An antibody binding this site on the antitoxin HicB from Peptoniphilaceae faced a mixed chemical problem: it had to cover hydrophobic side chains while accommodating nearby carboxylates and exposed backbone. Every structure and binding effect described here was predicted by a model, and none was measured.

Target sequence: MKYLKHNGYIGDINFSEEDNLYYGKIQGIYAIVAYDGKNLEELKEDFKEAIKSYEEDFETEKAIKSFDDALVV

Starting antibody Fv: VH: EVQLVQSGAEVKKPGSSVKVSCKASGYTFRNHAISWVRQAPGQGLEWMGEIIPKYGRTYYAQKFQGRVTITADESTSTAYMELSSLRSEDTAVYYCARALRYVLFNLEYWGQGTLVTVSS VL: NFMLTQPHSVSESPGKTVTISCTRSSGDMNPNLVQWYQQRPGSAPTTVIYGGNKRPSGVPDRFSGSIDSSSNSASLTISGLKTEDEADYYCQSVDESLNSLVFGGGTKLTVL

Predicted starting complex, target first:
């Protein structure tokens, strides 16, 4: 299972066959922050923008800084 | 300036449907979820559901599952809520409200409300 | 599933400070998922606190929010109370298992 990693944040990767869409949520934070994309490149860019937006709104909150090699099955 | 402008009041008969619109302006419509919340006369706030306009993902309150349909049209920056099989207890003011960017369920701005009256 | 309990009404004099509580019945209160709404009679709600303690643009800094984990509650505090603060106030959080918003029952604030 693969995760997105950026600036100390981790996000999951899912695919909806119905919507033909990648989507995910930032892990290890208290807010519900969601991102999506038509392909993995767009998903990665949306994940980065979601992190930027979250940090602007919740400046005192911190994400988990690392999520080493944990296998989530 | 962020604005959510809703369609006008409606009077409906039991068993019919109503579709309320919520036109957004002053921000990038596709990037913010829109929730629908109603308030019966003299009562508190009741959440109905939320849509993420970018790809049309929706979340519905269990109470309204099967009767409510929430949609969005990016080309007009407008969200819609349709409630079917109307009953007298559906008489309420229906509000749309915009969430934070990327953050679900954190409502920031509200529309003016739409009164829907269901009477025989 | 959980409930959010608010006092039915509170009152206080102009210039004073009032605190409105919002207690979650089960499971821990998530501080980032707490919102507060003001609703004047005949008007739409407006958001006065989001993310537990943050103010939207245009909300005066005399409105503040806080979380008390020991009592599993959120609080809205209004200092320098003004007559225009007379309204109904609702807290809100999220049932993460159902992806659903949960509103408190509302508190009527009277400014005497």
């Amino acid at each position: 299972m693969k995760y997105l990693k950026h600036n100390g944040y981790i996000g999951d990767i899912n695919f909806s066959e119905e919507d033909n869409l990648y989507y995910g949520k930032i892990q290890g934070i208290y807010a519900i922050v969601a991102y999506d994309g038509k392909n993995l490149e767009e998903l990665k860019e949306d994940f980065k923008e979601a992190i930027k937006s979250y940090e602007e709104d919740f400046e005192t909150e911190k994400a988990i800084k690392s999520f080493d090699d944990a296998l989530v099955v | 300036e962020v604005q959510l402008v809703q369609s006008g009041a409606e009077v409906k008969k039991p068993g019919s449907s109503v579709k309320v619109s919520c036109k957004a302006s002053g921000y990038t419509f596709r990037n913010h979820a829109i929730s629908w919340v109603r308030q019966a006369p003299g009562q508190g706030l009741e959440w109905m559901g939320e849509i993420i306009p970018k790809y049309g993902r929706t979340y519905y309150a269990q109470k309204f599952q099967g009767r409510v349909t929430i949609t969005a049209d990016e080309s007009t920056s407008t969200a819609y809520m349709e409630l079917s099989s109307l009953r007298s207890e559906d008489t309420a003011v229906y509000y749309c409200a915009r969430a934070l960017r990327y953050v679900l369920f954190n409502l920031e701005y509200w529309g003016q409300g739409t009164l829907v009256t269901v009477s025989s | 599933n959980f409930m959010l309990t608010q006092p039915h009404s509170v009152s206080e004099s102009p210039g004073k400070t009032v605190t409105i509580s919002c207690t979650r019945s089960s499971g821990d209160m998530n501080p980032n998922l707490v919102q507060w709404y003001q609703q004047r009679p005949g008007s739409a709600p407006t958001t006065v606190i989001y993310g537990g303690n943050k103010r939207p643009s245009g909300v005066p800094d005399r409105f503040s929010g806080s979380i008390d984990s020991s009592s599993n509650s959120a609080s809205l505090t209004i200092s320098g109370l003004k007559t225009e603060d007379e309204a109904d106030y609702y807290c809100q959080s999220v049932d993460e298992s159902l992806n659903s918003l949960v509103f408190g029952g509302g508190t009527k604030l009277t400014v005497l």

Binder residues carry H: or L: for the heavy or light chain, and target residues have no prefix. Numbering is sequential along each chain.

## Variant 1: H:Y55S

H:Y55S replaced a CDR-H2 tyrosine lying against L21, D36 and K38. The mutation greatly boosted predicted affinity, giving a new running best. Serine only grazed D19, L21 and D36, so the ring may have crowded this polar surface.

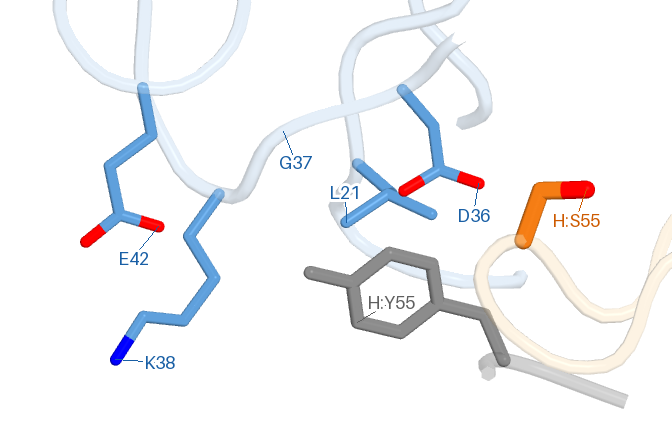
H:Y55S, with the old side chain gray, the new one orange and target residues, including L21, D36 and K38, blue. Here and below, any dashes link polar atoms that lie close in one sampled model; a bond that most other predictions lack is treated as absent in the text.

## Variant 2: H:I52N

H:I52N changed a CDR-H2 isoleucine that brushed D36. It made predicted binding much weaker and was dropped. Asparagine touched D36 just as lightly, so the contacts did not explain the loss.

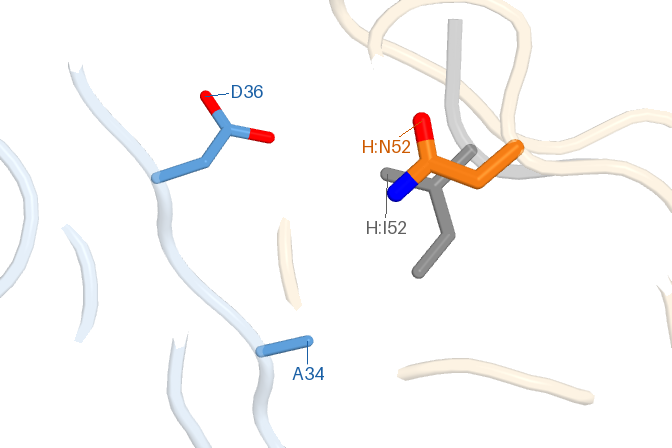
H:I52N near A34 and D36.

## Variant 3: H:R101Y

In CDR-H3, H:R101 formed a salt bridge with E49 and a backbone hydrogen bond to S53. After H:R101Y, the binder was predicted to hold on more loosely than the running best. Tyrosine kept the backbone bond and leaned on S53, but losing the charge pairing probably mattered more.

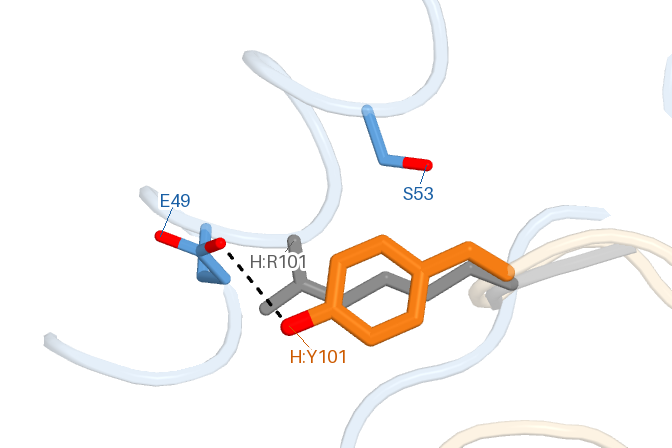
H:R101Y near E49 and S53.

## Variant 4: L:E96Q

L:E96Q neutralized a CDR-L3 glutamate that skimmed I32. As modeled, it appeared to leave binding unaffected, and it was set aside. Glutamine hydrogen-bonded to the I29 and A31 backbone and rested against Y30 and I32, perhaps merely repaying the cost of displacing water.

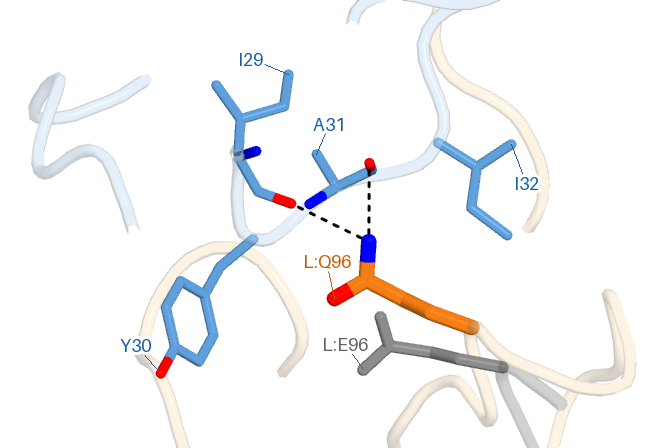
L:E96Q beside I29, Y30, A31 and I32.

## Variant 5: H:N31D, H:I52N and L:E96Q

H:N31D, at a CDR-H1 position without steady target contact, joined H:I52N and L:E96Q, whose original residues grazed D36 and I32 respectively. The mutations boosted predicted affinity, and all were carried forward.

H:D31 still lacked steady contact, H:N52 hydrogen-bonded to D36, and L:Q96 bonded to K25 and the backbone from I29 to A31. H:R101 also replaced H:K54 as the salt-bridge partner of D46. No mutation could be credited individually, but the contrast with H:I52N alone suggested that context mattered.

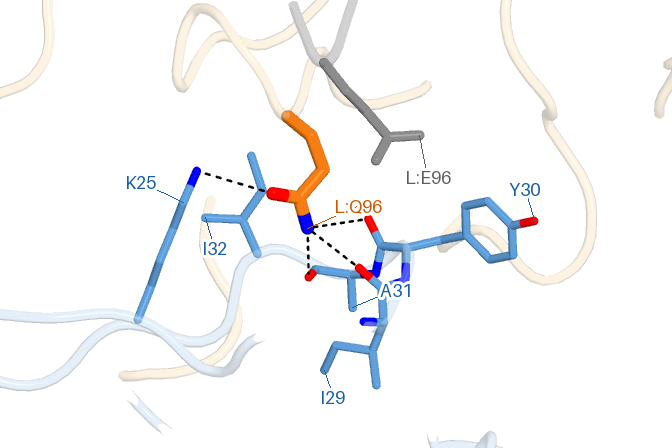
L:E96Q with K25 and the stretch from I29 to I32.

## Variant 6: H:Y102N

H:Y102N removed a CDR-H3 ring that lay along helix residues D46, E49, A50 and S53. The tyrosine also hydrogen-bonded to D46 and paired backbones with A34. The mutation made predicted binding much weaker. Asparagine retained only the A34 pairing and A50 contact, probably being too short to cover the helix.

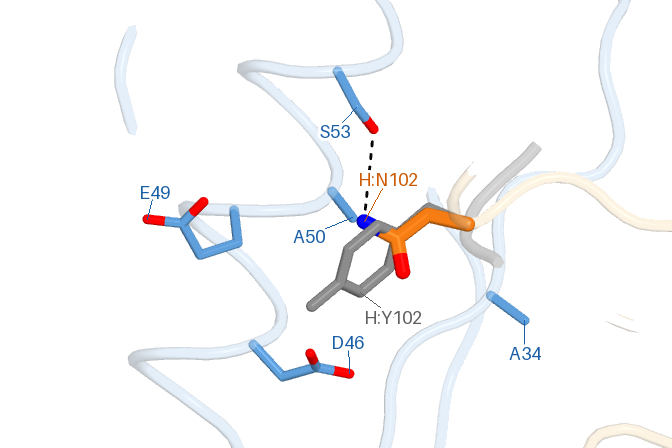
H:Y102N with A34, D46, E49, A50 and S53.

## Variant 7: H:V103L

H:V103, in CDR-H3, nestled among V33, Y54 and F58. After H:V103L, the binder was expected to hold on far more loosely than the running best. Leucine lost Y54, while H:L100 and H:N106 lost F58, suggesting that the longer side chain displaced its loop.

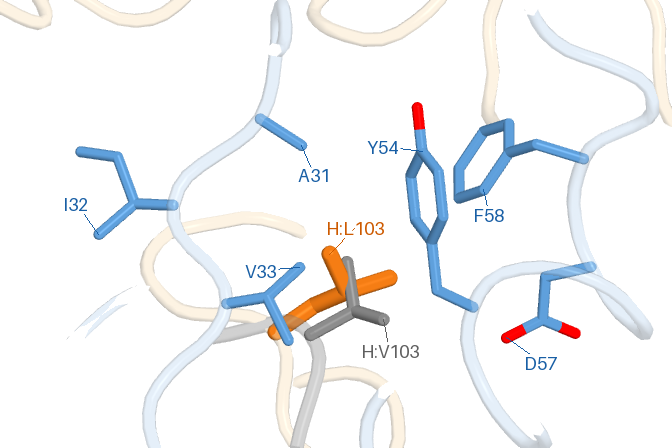
H:V103L among V33, Y54 and F58.

## Variant 8: H:R57I, H:L100I and H:R101Y

H:R57 in CDR-H2 contacted L21 and Y23, while in CDR-H3, H:L100 met F58 and H:R101 paired with D46. Modeled together, H:R57I, H:L100I and H:R101Y appeared to impair binding severely. H:I57 kept only Y23, H:I100 kept F58, and H:Y101 traded D46 for S53. The lost salt bridge plausibly contributed, as in variant 3, though its share was unknown.

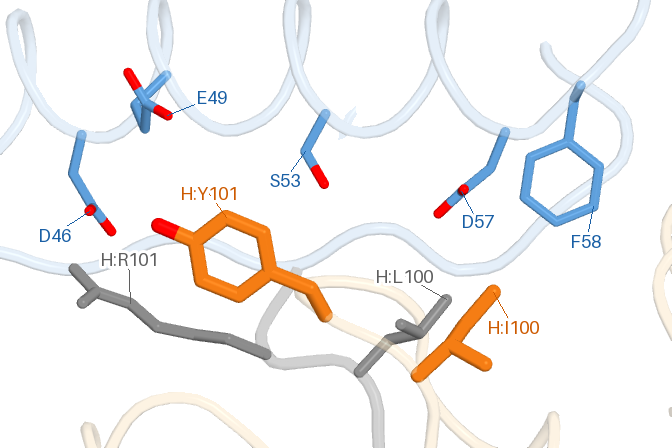
H:R101Y and H:L100I near D46, S53 and F58.

## Variant 9: L:Q96Y

L:Q96Y replaced the glutamine that bonded to K25 and lined the loop from I29 to I32. The mutation spared predicted affinity, and glutamine stayed. Tyrosine kept the K25 bond, rested on K25, A31 and I32, and hydrogen-bonded to Q27 and the I26 backbone, apparently an even exchange.

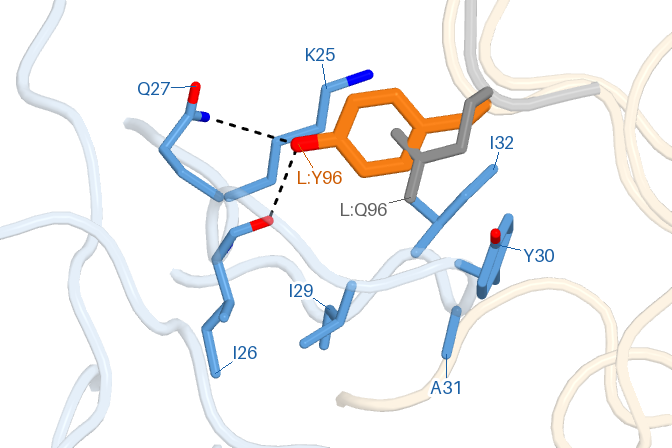
L:Q96Y with K25, I26, Q27, A31 and I32.

## Variant 10: H:V103M

H:V103M put a longer side chain where valine met V33, Y54 and F58. It made predicted binding much weaker. Methionine reached the same residues, but H:N52 and H:S55 lost their hydrogen bonds to D36. Accommodating its length may have strained the wider interface.

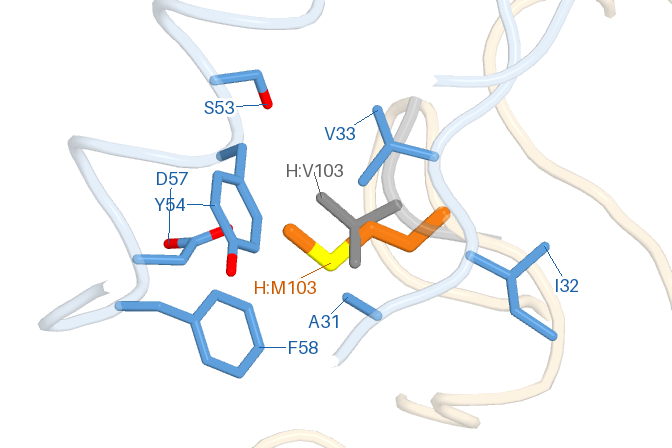
H:V103M among V33, Y54 and F58.

## Variant 11: L:L33T

In the running best, L:L33 of CDR-L1 only brushed A31. After L:L33T, the binder was predicted to hold on more tightly, and the mutation was kept. Threonine settled against Y30, and neighboring L:N32 gained a hydrogen bond to Y54. The smaller side chain may have let the loop sit closer.

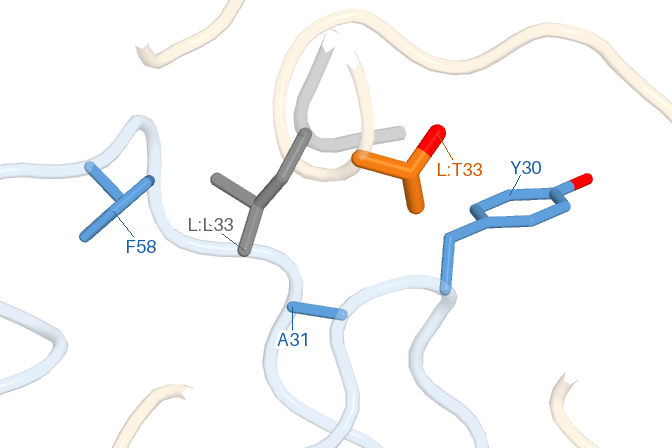
L:L33T near Y30, A31 and F58.

## Variant 12: H:R101E, H:V103I and L:V94K

H:R101E reversed the charge facing D46, H:V103I enlarged the valine among V33, Y54 and F58, and L:V94K altered a CDR-L3 contact with I32. Together they severely compromised predicted affinity. Glutamate made no steady contact, isoleucine lost V33, and lysine still met I32. Repulsion from the acidic helix, crowding or a charge beside I32 could each have contributed.

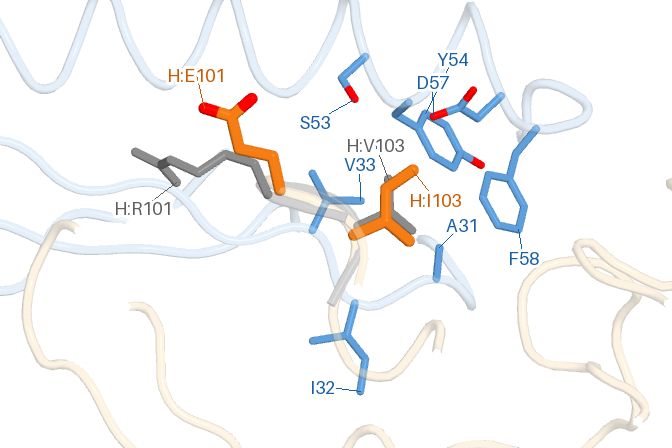
H:V103I and H:R101E near V33, S53, Y54 and F58.

## Variant 13: H:S55Q, H:L104F and L:Q96Y

H:S55 touched L21 and hydrogen-bonded to D36. H:L104 in CDR-H3 covered I32 and A34, and L:Q96 bonded to K25 and Y30. Combining H:S55Q, H:L104F and L:Q96Y made predicted binding much weaker. The binder shifted: H:Q55 moved to Y23, H:F104 kept I32 but lost A34, and L:Y96 lay along Y30 to I32. Since L:Q96Y alone had been tolerated earlier, the added heavy-chain bulk was the likelier cause.

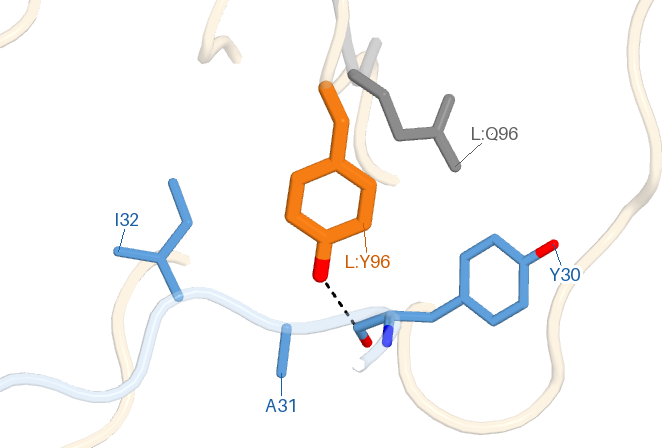
L:Q96Y beside Y30, A31 and I32, with the old binder superimposed on the new pose.

## Variant 14: L:N99D

L:N99D changed a CDR-L3 asparagine hydrogen-bonded to K25. In the model it appeared to leave binding unaffected, and it was not kept. Aspartate formed a salt bridge with K25, but the cost of desolvating the charges may have canceled the attraction.

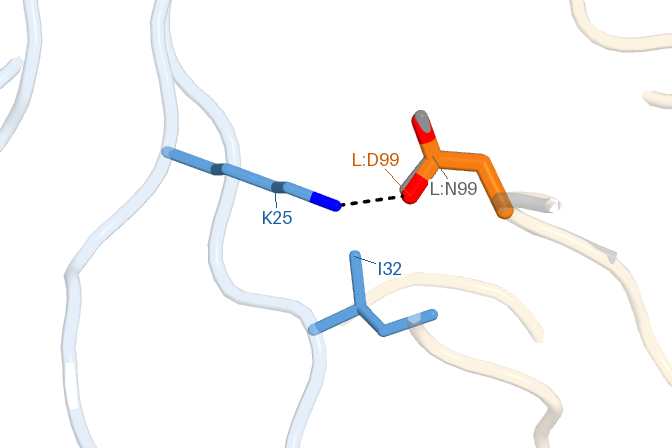
L:N99D near K25 and I32.

## Variant 15: H:Y102R

H:Y102R replaced the tyrosine that spanned the helix from D46 to S53 and paired with A34. The mutation severely compromised predicted affinity. Arginine touched A50 and S53 and took the D46 salt bridge from H:R101, while the A34 backbone pairing disappeared. Charge apparently could not substitute for the ring's fit.

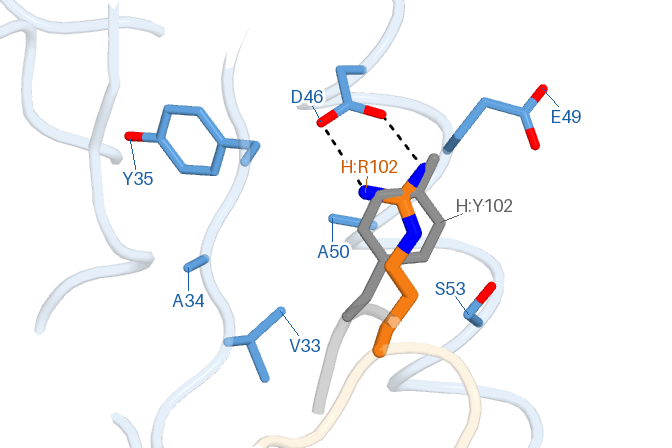
H:Y102R with A34, D46, E49, A50 and S53.

## The overall best design

Variant 11 ranked highest, with predicted binding far stronger than that of the start. It carried H:N31D, H:I52N, H:Y55S, L:L33T and L:E96Q.

Final sequence: VH: EVQLVQSGAEVKKPGSSVKVSCKASGYTFRDHAISWVRQAPGQGLEWMGEINPKSGRTYYAQKFQGRVTITADESTSTAYMELSSLRSEDTAVYYCARALRYVLFNLEYWGQGTLVTVSS VL: NFMLTQPHSVSESPGKTVTISCTRSSGDMNPNTVQWYQQRPGSAPTTVIYGGNKRPSGVPDRFSGSIDSSSNSASLTISGLKTEDEADYYCQSVDQSLNSLVFGGGTKLTVL

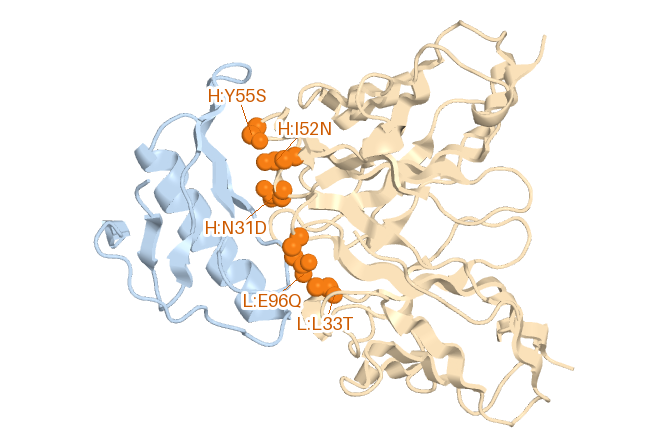
The final complex, with the target pale blue, the binder pale orange and side chains differing from the start as orange spheres.

The predictions favored an interface built around CDR-H3: a positive H:R101 facing the acidic helix, an aromatic H:Y102 lying along it, a compact H:V103 among V33, Y54 and F58, and backbone pairing from H:Y102 and H:L104 to A34 and I32. Around this core, they favored small polar side chains, with H:S55 near D36 and L:T33 against Y30. H:N52 was favored only in combination with H:D31 and L:Q96, while L:96 and L:99 tolerated alternatives. The changes to avoid were removing the charge at H:101, replacing the ring at H:102, and adding bulk at H:103 or H:55.